# Substitutions in a minibinder against a Rhodobacterales nucleotidyltransferase domain protein

The target is a nucleotidyltransferase domain protein from Rhodobacterales.

Target sequence: MQLQADKAKEMKMVSKGAELRAQHADLDRLVVLCQSELSAVQVWLFGSRARGDHHANSDFDILAILPDDAPDAAEDPITVFLLRRRSGLHADLLVARLTDFEGARDTVNTISFIVHREGVRLDV

Starting binder sequence: RRPRPLLFRLRTPSPAPAGEPPYTRVTERYDLNGNGVPQTVEYVLRETDDADEAEAKISDGYRAALAQ

This is the structural model for those sequences.
């Protein structure tokens, strides 16, 4: 019984992001594409779906964190649009470089501020 | 050849508007004049656009920014 309770705790502590990706195949595809094609080092869900106050038809708000040395093409609107379309997910997709994301962590009214406080990691 | 915008945001509504294929609204900001007044443009990319059509719309946005 002790071992089963410990496994239940581990399952409960398993990433919320992993649960969401299992529930939404198009979300999982988007995360994989961000990692493989943009070299994203983190991928975050934010907004109503991260807070849990969403409706079934609410948009996904996604932030992909790029390495600082990512090529300019990774931040080109055409690249991000085609990648989001390939996933099939109807999402608001944003990208940011890691240093910018970390640097704005405590700057009120930035996406970084919001994501660091309410965000759900999708890449773990 | 076009420069990368300072900022852009893609919004793809879910669900798509009735009777229309899914679309993405793109908002871009440019700083083409260096005078502190950014140029903002908006346009729509559709799921049915091929890469050339999407690129043409983005290029048209850039030209509209130059005209501001």
């Amino acid at each position: 019984m002790q071992l089963q309770a410990d496994k239940a705790k581990e399952m409960k502590m398993v990433s919320k992001g992993a649960e969401l990706r299992a529930q939404h195949a198009d979300l999982d595809r988007l995360v994989v594409l961000c990692q493989s094609e943009l070299s994203a080092v983190q991928v975050w869900l934010f907004g109503s779906r991260a807070r849990g106050d969403h409706h079934a038809n609410s948009d996904f708000d996604i932030l992909a964190i790029l390495p600082d040395d990512a090529p300019d093409a990774a931040e080109d609107p055409i690249t991000v649009f085609l990648l989001r379309r390939r996933s099939g997910l109807h999402a608001d997709l944003l990208v940011a470089r890691l240093t910018d994301f970390e640097g704005a962590r405590d700057t009120v009214n930035t996406i970084s501020f919001i994501v660091h406080r309410e965000g759900v990691r999708l890449d773990v | 050849r076009r420069p990368r915008p300072l900022l852009f945001r893609l919004r793809t509504p879910s669900p798509a508007p009735a009777g229309e294929p899914p679309y993405t609204r793109v908002t871009e900001r440019y700083d083409l004049n260096g005078n502190g007044v950014p140029q903002t443009v908006e346009y729509v990319l559709r799921e049915t656009d091929d890469a050339d059509e999407a690129e043409a719309k983005i290029s048209d946005g850039y030209r509209a920014a130059l005209a501001q």

All structures and effects on binding are computational predictions, and none has been tested by experiment.

## Round 1: Glu28Asp and Tyr43Glu

The binder substitutions Glu28Asp and Tyr43Glu are predicted to leave binding about unchanged. Both original strand residues only graze target Pro77, and neither replacement makes a lasting contact, although the binder sits differently. The starting design remains the parent, the best design so far, on which the next variant is built.

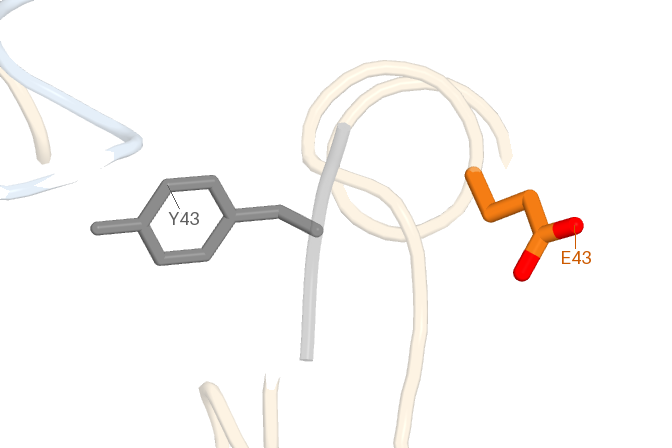
Tyr43Glu, with the old binder overlaid on the new pose, the old side chain gray and the new orange; target residues, blue in other close-ups, are too distant to appear. The close-ups each come from a single predicted structure, whose polar contacts are dashed; the text counts only contacts that most of the models share.

## Round 2: Leu45Trp and Ile58Phe

Leu45Trp with Ile58Phe is predicted to diminish binding. In the parent, strand residue Leu45 rests against target Phe81, and helix residue Ile58 against target Ile78. The variant cannot be placed reliably, perhaps because aromatic rings crowd this hydrophobic patch, and the parent stays.

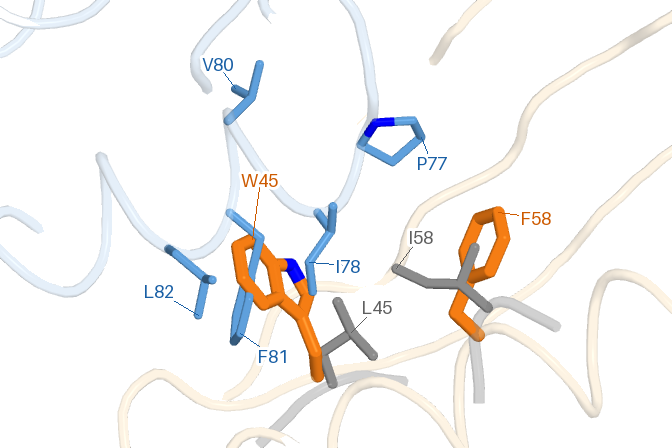
Leu45Trp and Ile58Phe, overlaid on the parent's pose beside target Pro77, Ile78 and Phe81.

## Round 3: Phe8Val and Glu47Asp

Predicted binding diminishes with Phe8Val and Glu47Asp. The parent's Phe8, on the first strand, lies against target Glu75, Asp76, Pro77 and Val80, while its loop residue Glu47 forms a salt bridge with target Arg84. Shorter side chains may not reach these partners, but the variant's position is uncertain. Neither substitution is kept.

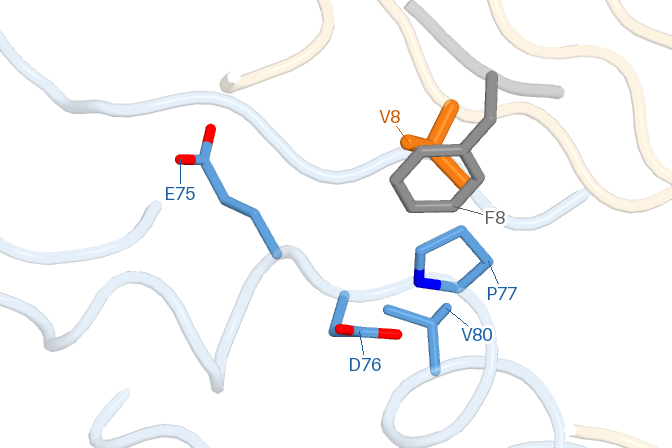
Phe8Val beside target Glu75, Asp76, Pro77 and Val80.

## Round 4: Glu28Asp and Ile58Ser

Combining Glu28Asp with Ile58Ser is expected to diminish binding, so the parent stands. No dependable complex emerges. Since Glu28Asp is tolerated in round 1, the likelier cause is serine, which is too small and polar to replace binder Ile58 against target Ile78.

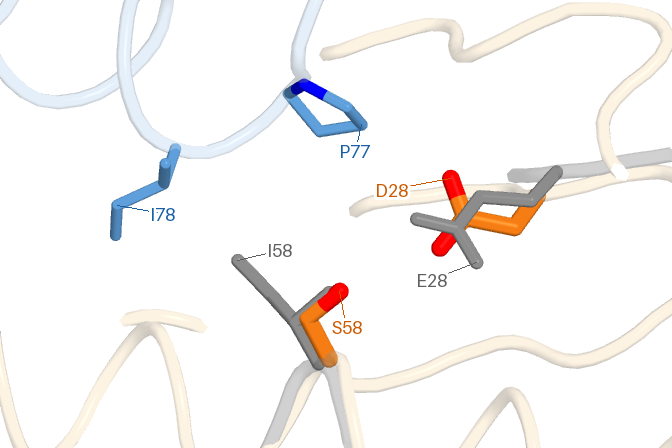
Ile58Ser and Glu28Asp, overlaid on the parent's pose near target Pro77 and Ile78.

## Round 5: Arg11Pro and Ser14Tyr

The loop substitutions Arg11Pro and Ser14Tyr diminish computed binding and are dropped. The parent's Arg11 contacts target Asp92, and its Ser14 meets target His90 and makes a backbone hydrogen bond with target Asp59. Proline's rigidity or tyrosine's bulk could disturb the loop, though the model settles on no clear arrangement.

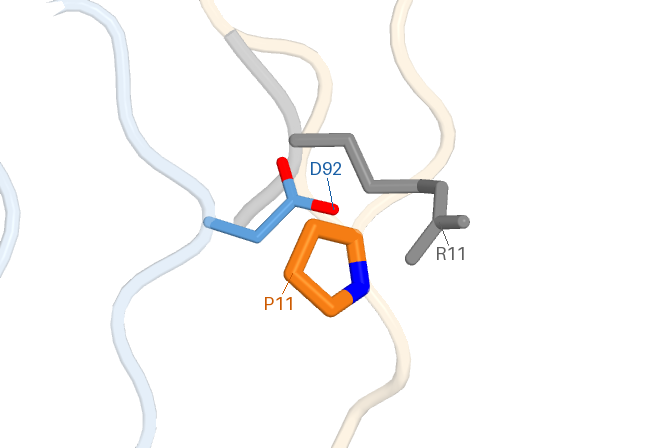
Arg11Pro, overlaid on the parent's pose beside target Asp92.

## Round 6: Phe8Arg and Glu47Gly

Phe8Arg and Glu47Gly together are predicted to diminish binding. Arginine brings charge to a position facing nonpolar target Pro77 and Val80, and glycine removes the carboxylate that pairs with target Arg84. Either could explain why the variant lacks a trustworthy placement. The parent is retained.

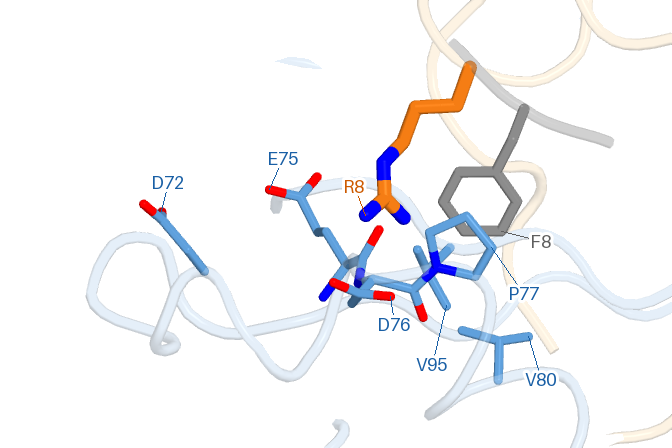
Phe8Arg, overlaid on the parent's pose near target Glu75, Pro77, Val80 and Val95.

## Round 7: Leu45Met and Glu47Asp

With Leu45Met and Glu47Asp, modeled binding diminishes, leaving the parent in place. The bound geometry is unresolved. Flexible methionine may cover target Phe81 less snugly than leucine, or aspartate, despite keeping the charge, may fall short of target Arg84.

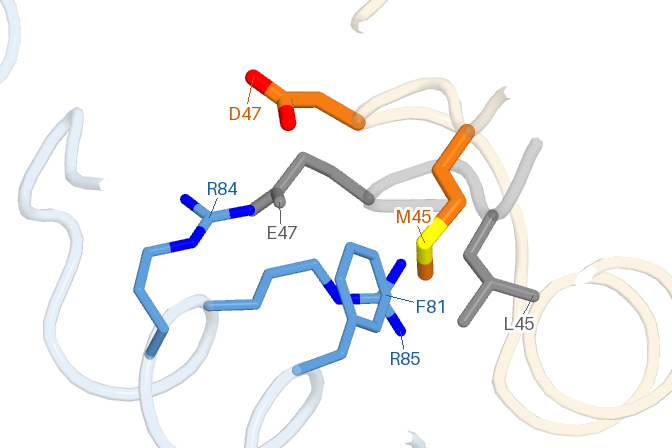
Glu47Asp and Leu45Met with target Phe81, Arg84 and Arg85.

## Round 8: Phe8Leu and Arg11Ser

Phe8Leu with Arg11Ser is predicted to boost binding greatly, and this variant becomes the parent. Binder Leu8 keeps the contacts with target Pro77 and Val80, gives up those with Glu75 and Asp76, and reaches target Val95, forming a hydrogen bond between their backbones. Binder position 11 trades its contact with target Asp92 for a backbone hydrogen bond to target Arg84.

Elsewhere, binder Arg4 meets target Arg97, binder Leu7 meets target Leu94, and binder Leu10 gains a backbone hydrogen bond to target Arg84. The smaller leucine plausibly lets the first strand settle along the target's strand, but neither substitution can be credited alone.

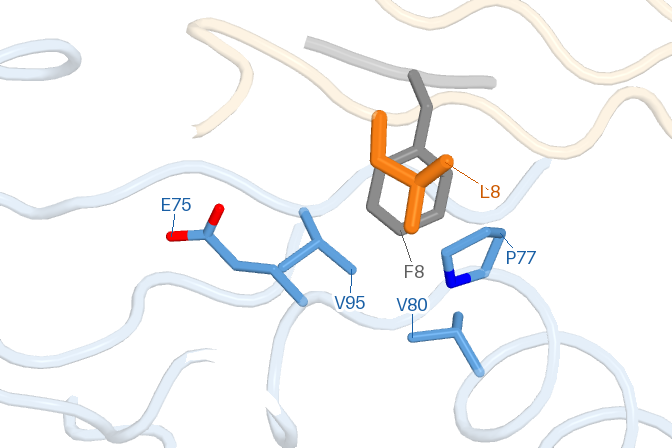
Phe8Leu, with the old binder overlaid on the new pose, beside target Glu75, Pro77, Val80 and Val95.

## Round 9: Arg4His and Leu10Phe

Against the new parent, Arg4His and Leu10Phe sharply diminish predicted binding and are set aside. The parent's Arg4 forms a salt bridge with target Asp100, and its Leu10 nestles among target Val80, Phe81 and Arg84 while pairing backbones with target Leu93. Histidine may lose the bridge and phenylalanine may overfill the site, though no reliable complex confirms either.

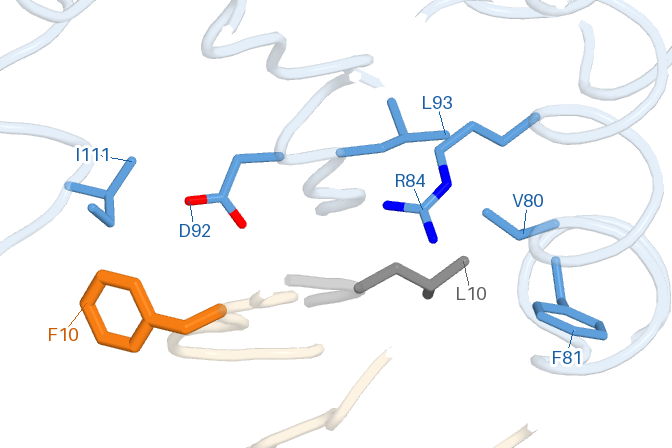
Leu10Phe, overlaid on the parent's pose among target Val80, Phe81, Arg84, Leu93 and Ile111.

## Round 10: Arg2Met and Leu8Glu

Arg2Met and Leu8Glu are expected to diminish binding severely, and neither is kept. The variant finds no convincing position. Because binder Arg2 only brushes target Pro77, the more probable cause is glutamate's charge among target Pro77, Val80 and Val95, where it would shed water without gaining a partner.

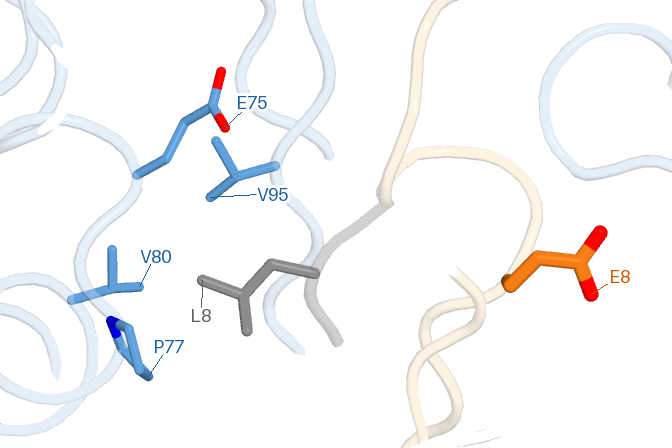
Leu8Glu, overlaid on the parent's pose near target Glu75, Pro77, Val80 and Val95.

## Round 11: Leu10Phe and Thr48Arg

Computed binding diminishes greatly with Leu10Phe and Thr48Arg, so the parent continues. Binder Thr48 has only marginal contact with target Arg85, which an arginine might repel. As in round 9, the complex is poorly defined, suggesting that the shared phenylalanine fits badly beside target Val80 and Phe81, although it is never tested alone.

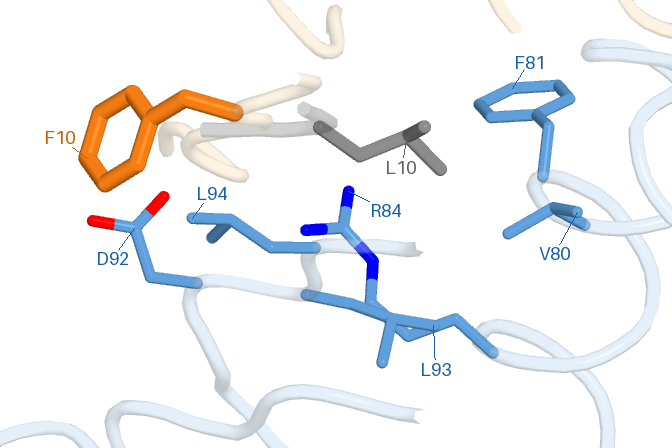
Leu10Phe, overlaid on the parent's pose beside target Val80, Phe81, Arg84, Leu93 and Leu94.

## Round 12: Pro5Asn and Thr12Trp

Pairing Pro5Asn with Thr12Trp is predicted to diminish binding strongly. The parent's Pro5 hardly meets target Glu75, whereas its Thr12 fits against target Asp59, His90 and Ala91 and hydrogen-bonds to the backbone of target Asp92. Tryptophan lacks the hydroxyl and may be too large here, but the variant's placement is uncertain. The parent stays.

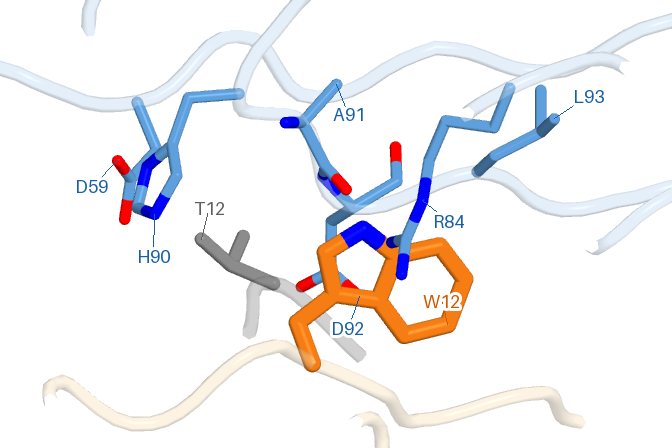
Thr12Trp, overlaid on the parent's pose near target Asp59, His90, Ala91 and Asp92.

## Round 13: Arg1Asn and Arg9His

Arg1Asn and Arg9His boost predicted binding, and both pass into the new parent. Binder position 1 loses a faint contact with target Asp72. Binder His9 stays against target Leu94 and replaces arginine's salt bridge to target Asp92 with a hydrogen bond, while binder Thr12 gains a backbone hydrogen bond to the same aspartate. A compact polar side chain may suit the paired strands, though Asn1 could also contribute.

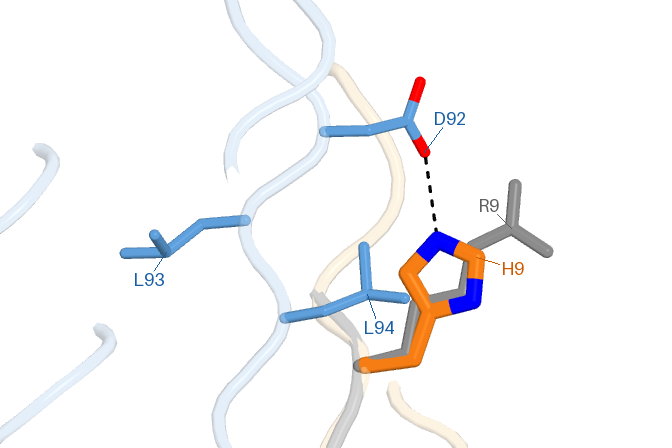
Arg9His with target Asp92, Leu93 and Leu94.

## Round 14: Leu8Phe and Ala54Leu

Leu8Phe with Ala54Leu is expected to diminish binding greatly and is not carried forward. Binder Phe8 retains leucine's contacts, and helix residue Leu54 adds target Phe81 to alanine's contact with target Ile78, so local contacts do not explain the result. Despite other added contacts, the salt bridges from binder Arg4 and Glu47 to target Glu75 and Arg84, respectively, disappear, as does binder Asp49's backbone hydrogen bond to target Arg85. The extra bulk may shift the binder.

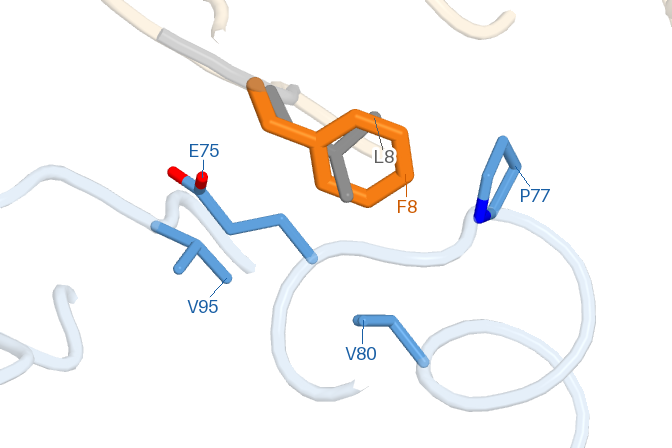
Leu8Phe beside target Glu75, Pro77, Val80 and Val95.

## Round 15: Leu10Tyr and Ile58Met

Modeled binding diminishes steeply with Leu10Tyr and Ile58Met, and the parent is retained. No credible bound arrangement appears, as with phenylalanine at binder position 10, so an aromatic ring may be too large beside target Val80 and Phe81. Methionine could also fit target Pro77 and Ile78 less well than isoleucine.

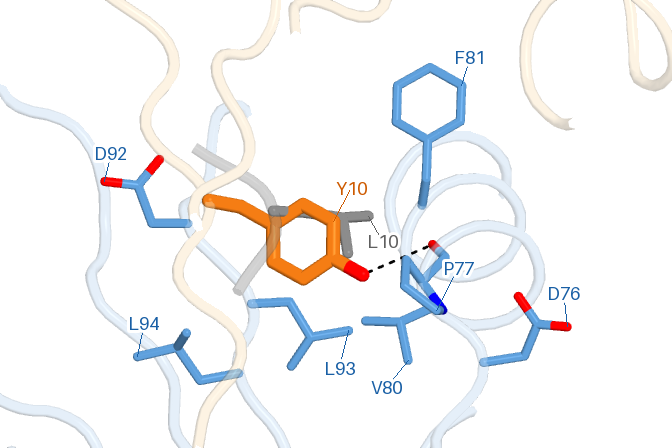
Leu10Tyr among target Pro77, Val80, Phe81 and Leu93.

## Round 16: Leu6Glu and Thr24Trp

Leu6Glu and Thr24Trp are predicted to diminish binding substantially, and both are dropped. Where binder Leu6 only skims the surface, glutamate presses against the like-charged target Asp100. On the binder's second strand, Trp24 touches target Phe81 and Arg84 but loses threonine's hydrogen bond to that arginine, and binder Leu10 loses its own. Both repulsion and lost hydrogen bonding may contribute.

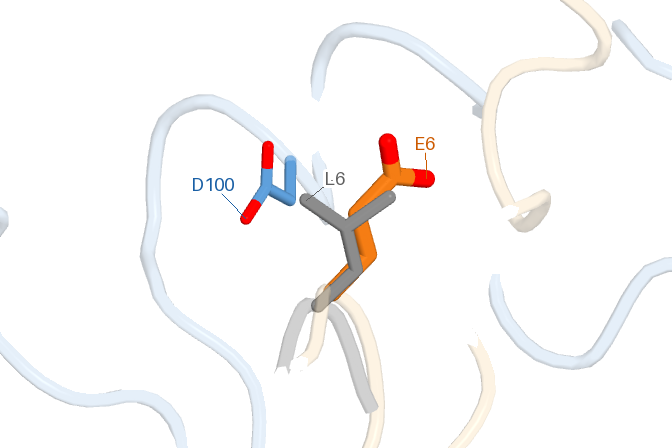
Leu6Glu beside target Asp100.

## Round 17: Leu8Trp and Tyr43Phe

With Leu8Trp and Tyr43Phe, predicted binding diminishes greatly, so the parent stands. Binder Phe43 loses only a glancing contact with target Pro77. Binder Trp8 spreads onto target Glu75 and Asp76, hydrogen-bonding to the former's backbone, but no longer pairs backbones with target Val95. The contacts gained by binder Arg4, Leu7 and Leu10 in round 8 also vanish, suggesting that the large ring pries the strands apart.

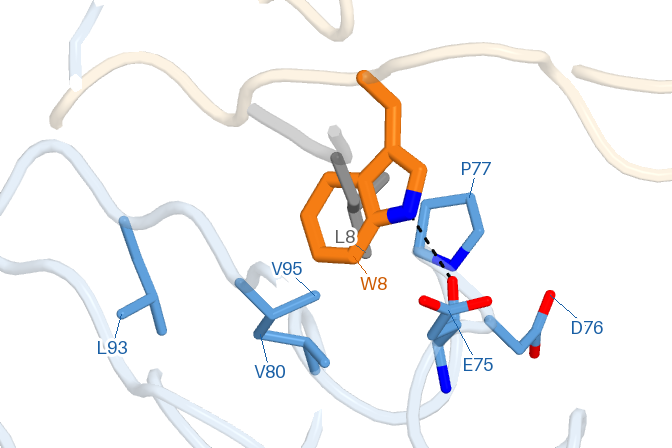
Leu8Trp with target Glu75, Asp76, Pro77, Val80 and Val95.

## Round 18: Leu6Met and Glu47Met

Leu6Met and Glu47Met sharply diminish computed binding, and neither is kept. Binder Met6 loses leucine's tenuous contacts. Binder Met47 lies against target Arg85 and preserves the backbone hydrogen bond to it, but cannot form a salt bridge with target Arg84. That missing charge is a likely cause, although binder Glu55 also loses contact with target Ile78.

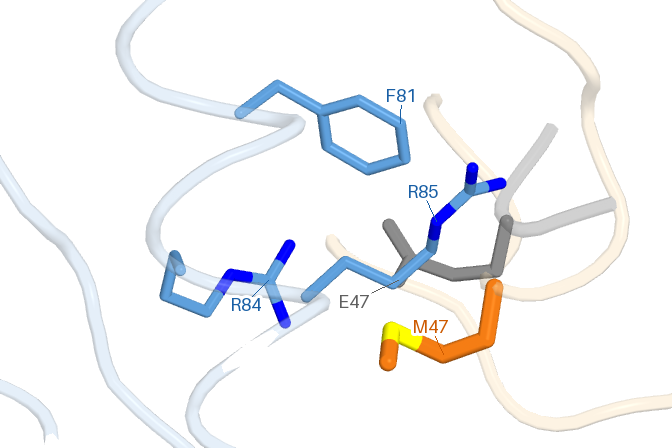
Glu47Met with target Phe81, Arg84 and Arg85.

## The resulting design and the target's preferences

The best design overall comes from round 13. It carries Arg1Asn, Phe8Leu, Arg9His and Arg11Ser, which together are predicted to boost binding greatly over the start.

Final binder sequence: NRPRPLLLHLSTPSPAPAGEPPYTRVTERYDLNGNGVPQTVEYVLRETDDADEAEAKISDGYRAALAQ

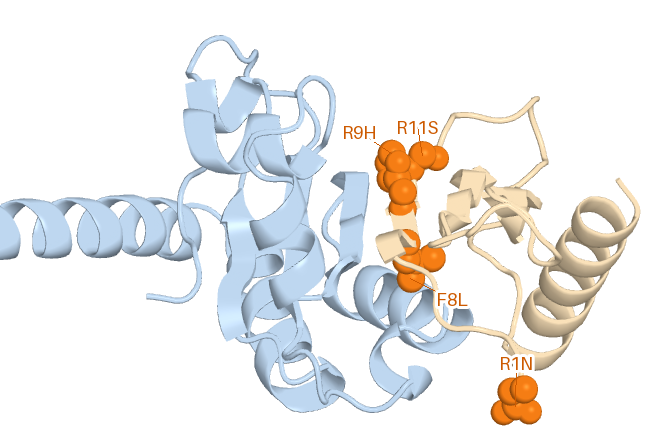
The final complex, with the target pale blue, the binder pale orange and side chains that differ from the start as orange spheres.

Because substitutions come in pairs, preferences at single positions are inferences. The predictions favor a binder whose first strand pairs with the backbone of target Leu93 and Val95, with leucines at binder positions 8 and 10 facing target Pro77, Val80 and Phe81. Alongside them, they favor compact polar residues: binder His9 and Thr12 by target Asp92, and binder Ser11 by target Arg84. That arginine also appears best served by a hydrogen-bonding threonine at binder position 24 and the charge and reach of glutamate at 47. Aliphatic binder residues Leu45, Ala54 and Ile58 cover target Phe81 and Ile78.

The predictions disfavor aromatic rings at binder positions 8 and 10, charge at 8, added bulk at 12, 24, 45, 54 or 58, a small polar residue at 58, and an acid at 6 beside target Asp100. Overall, they favor side chains that preserve strand pairing and the polar bonds to target Arg84 over larger ones that merely touch more surface.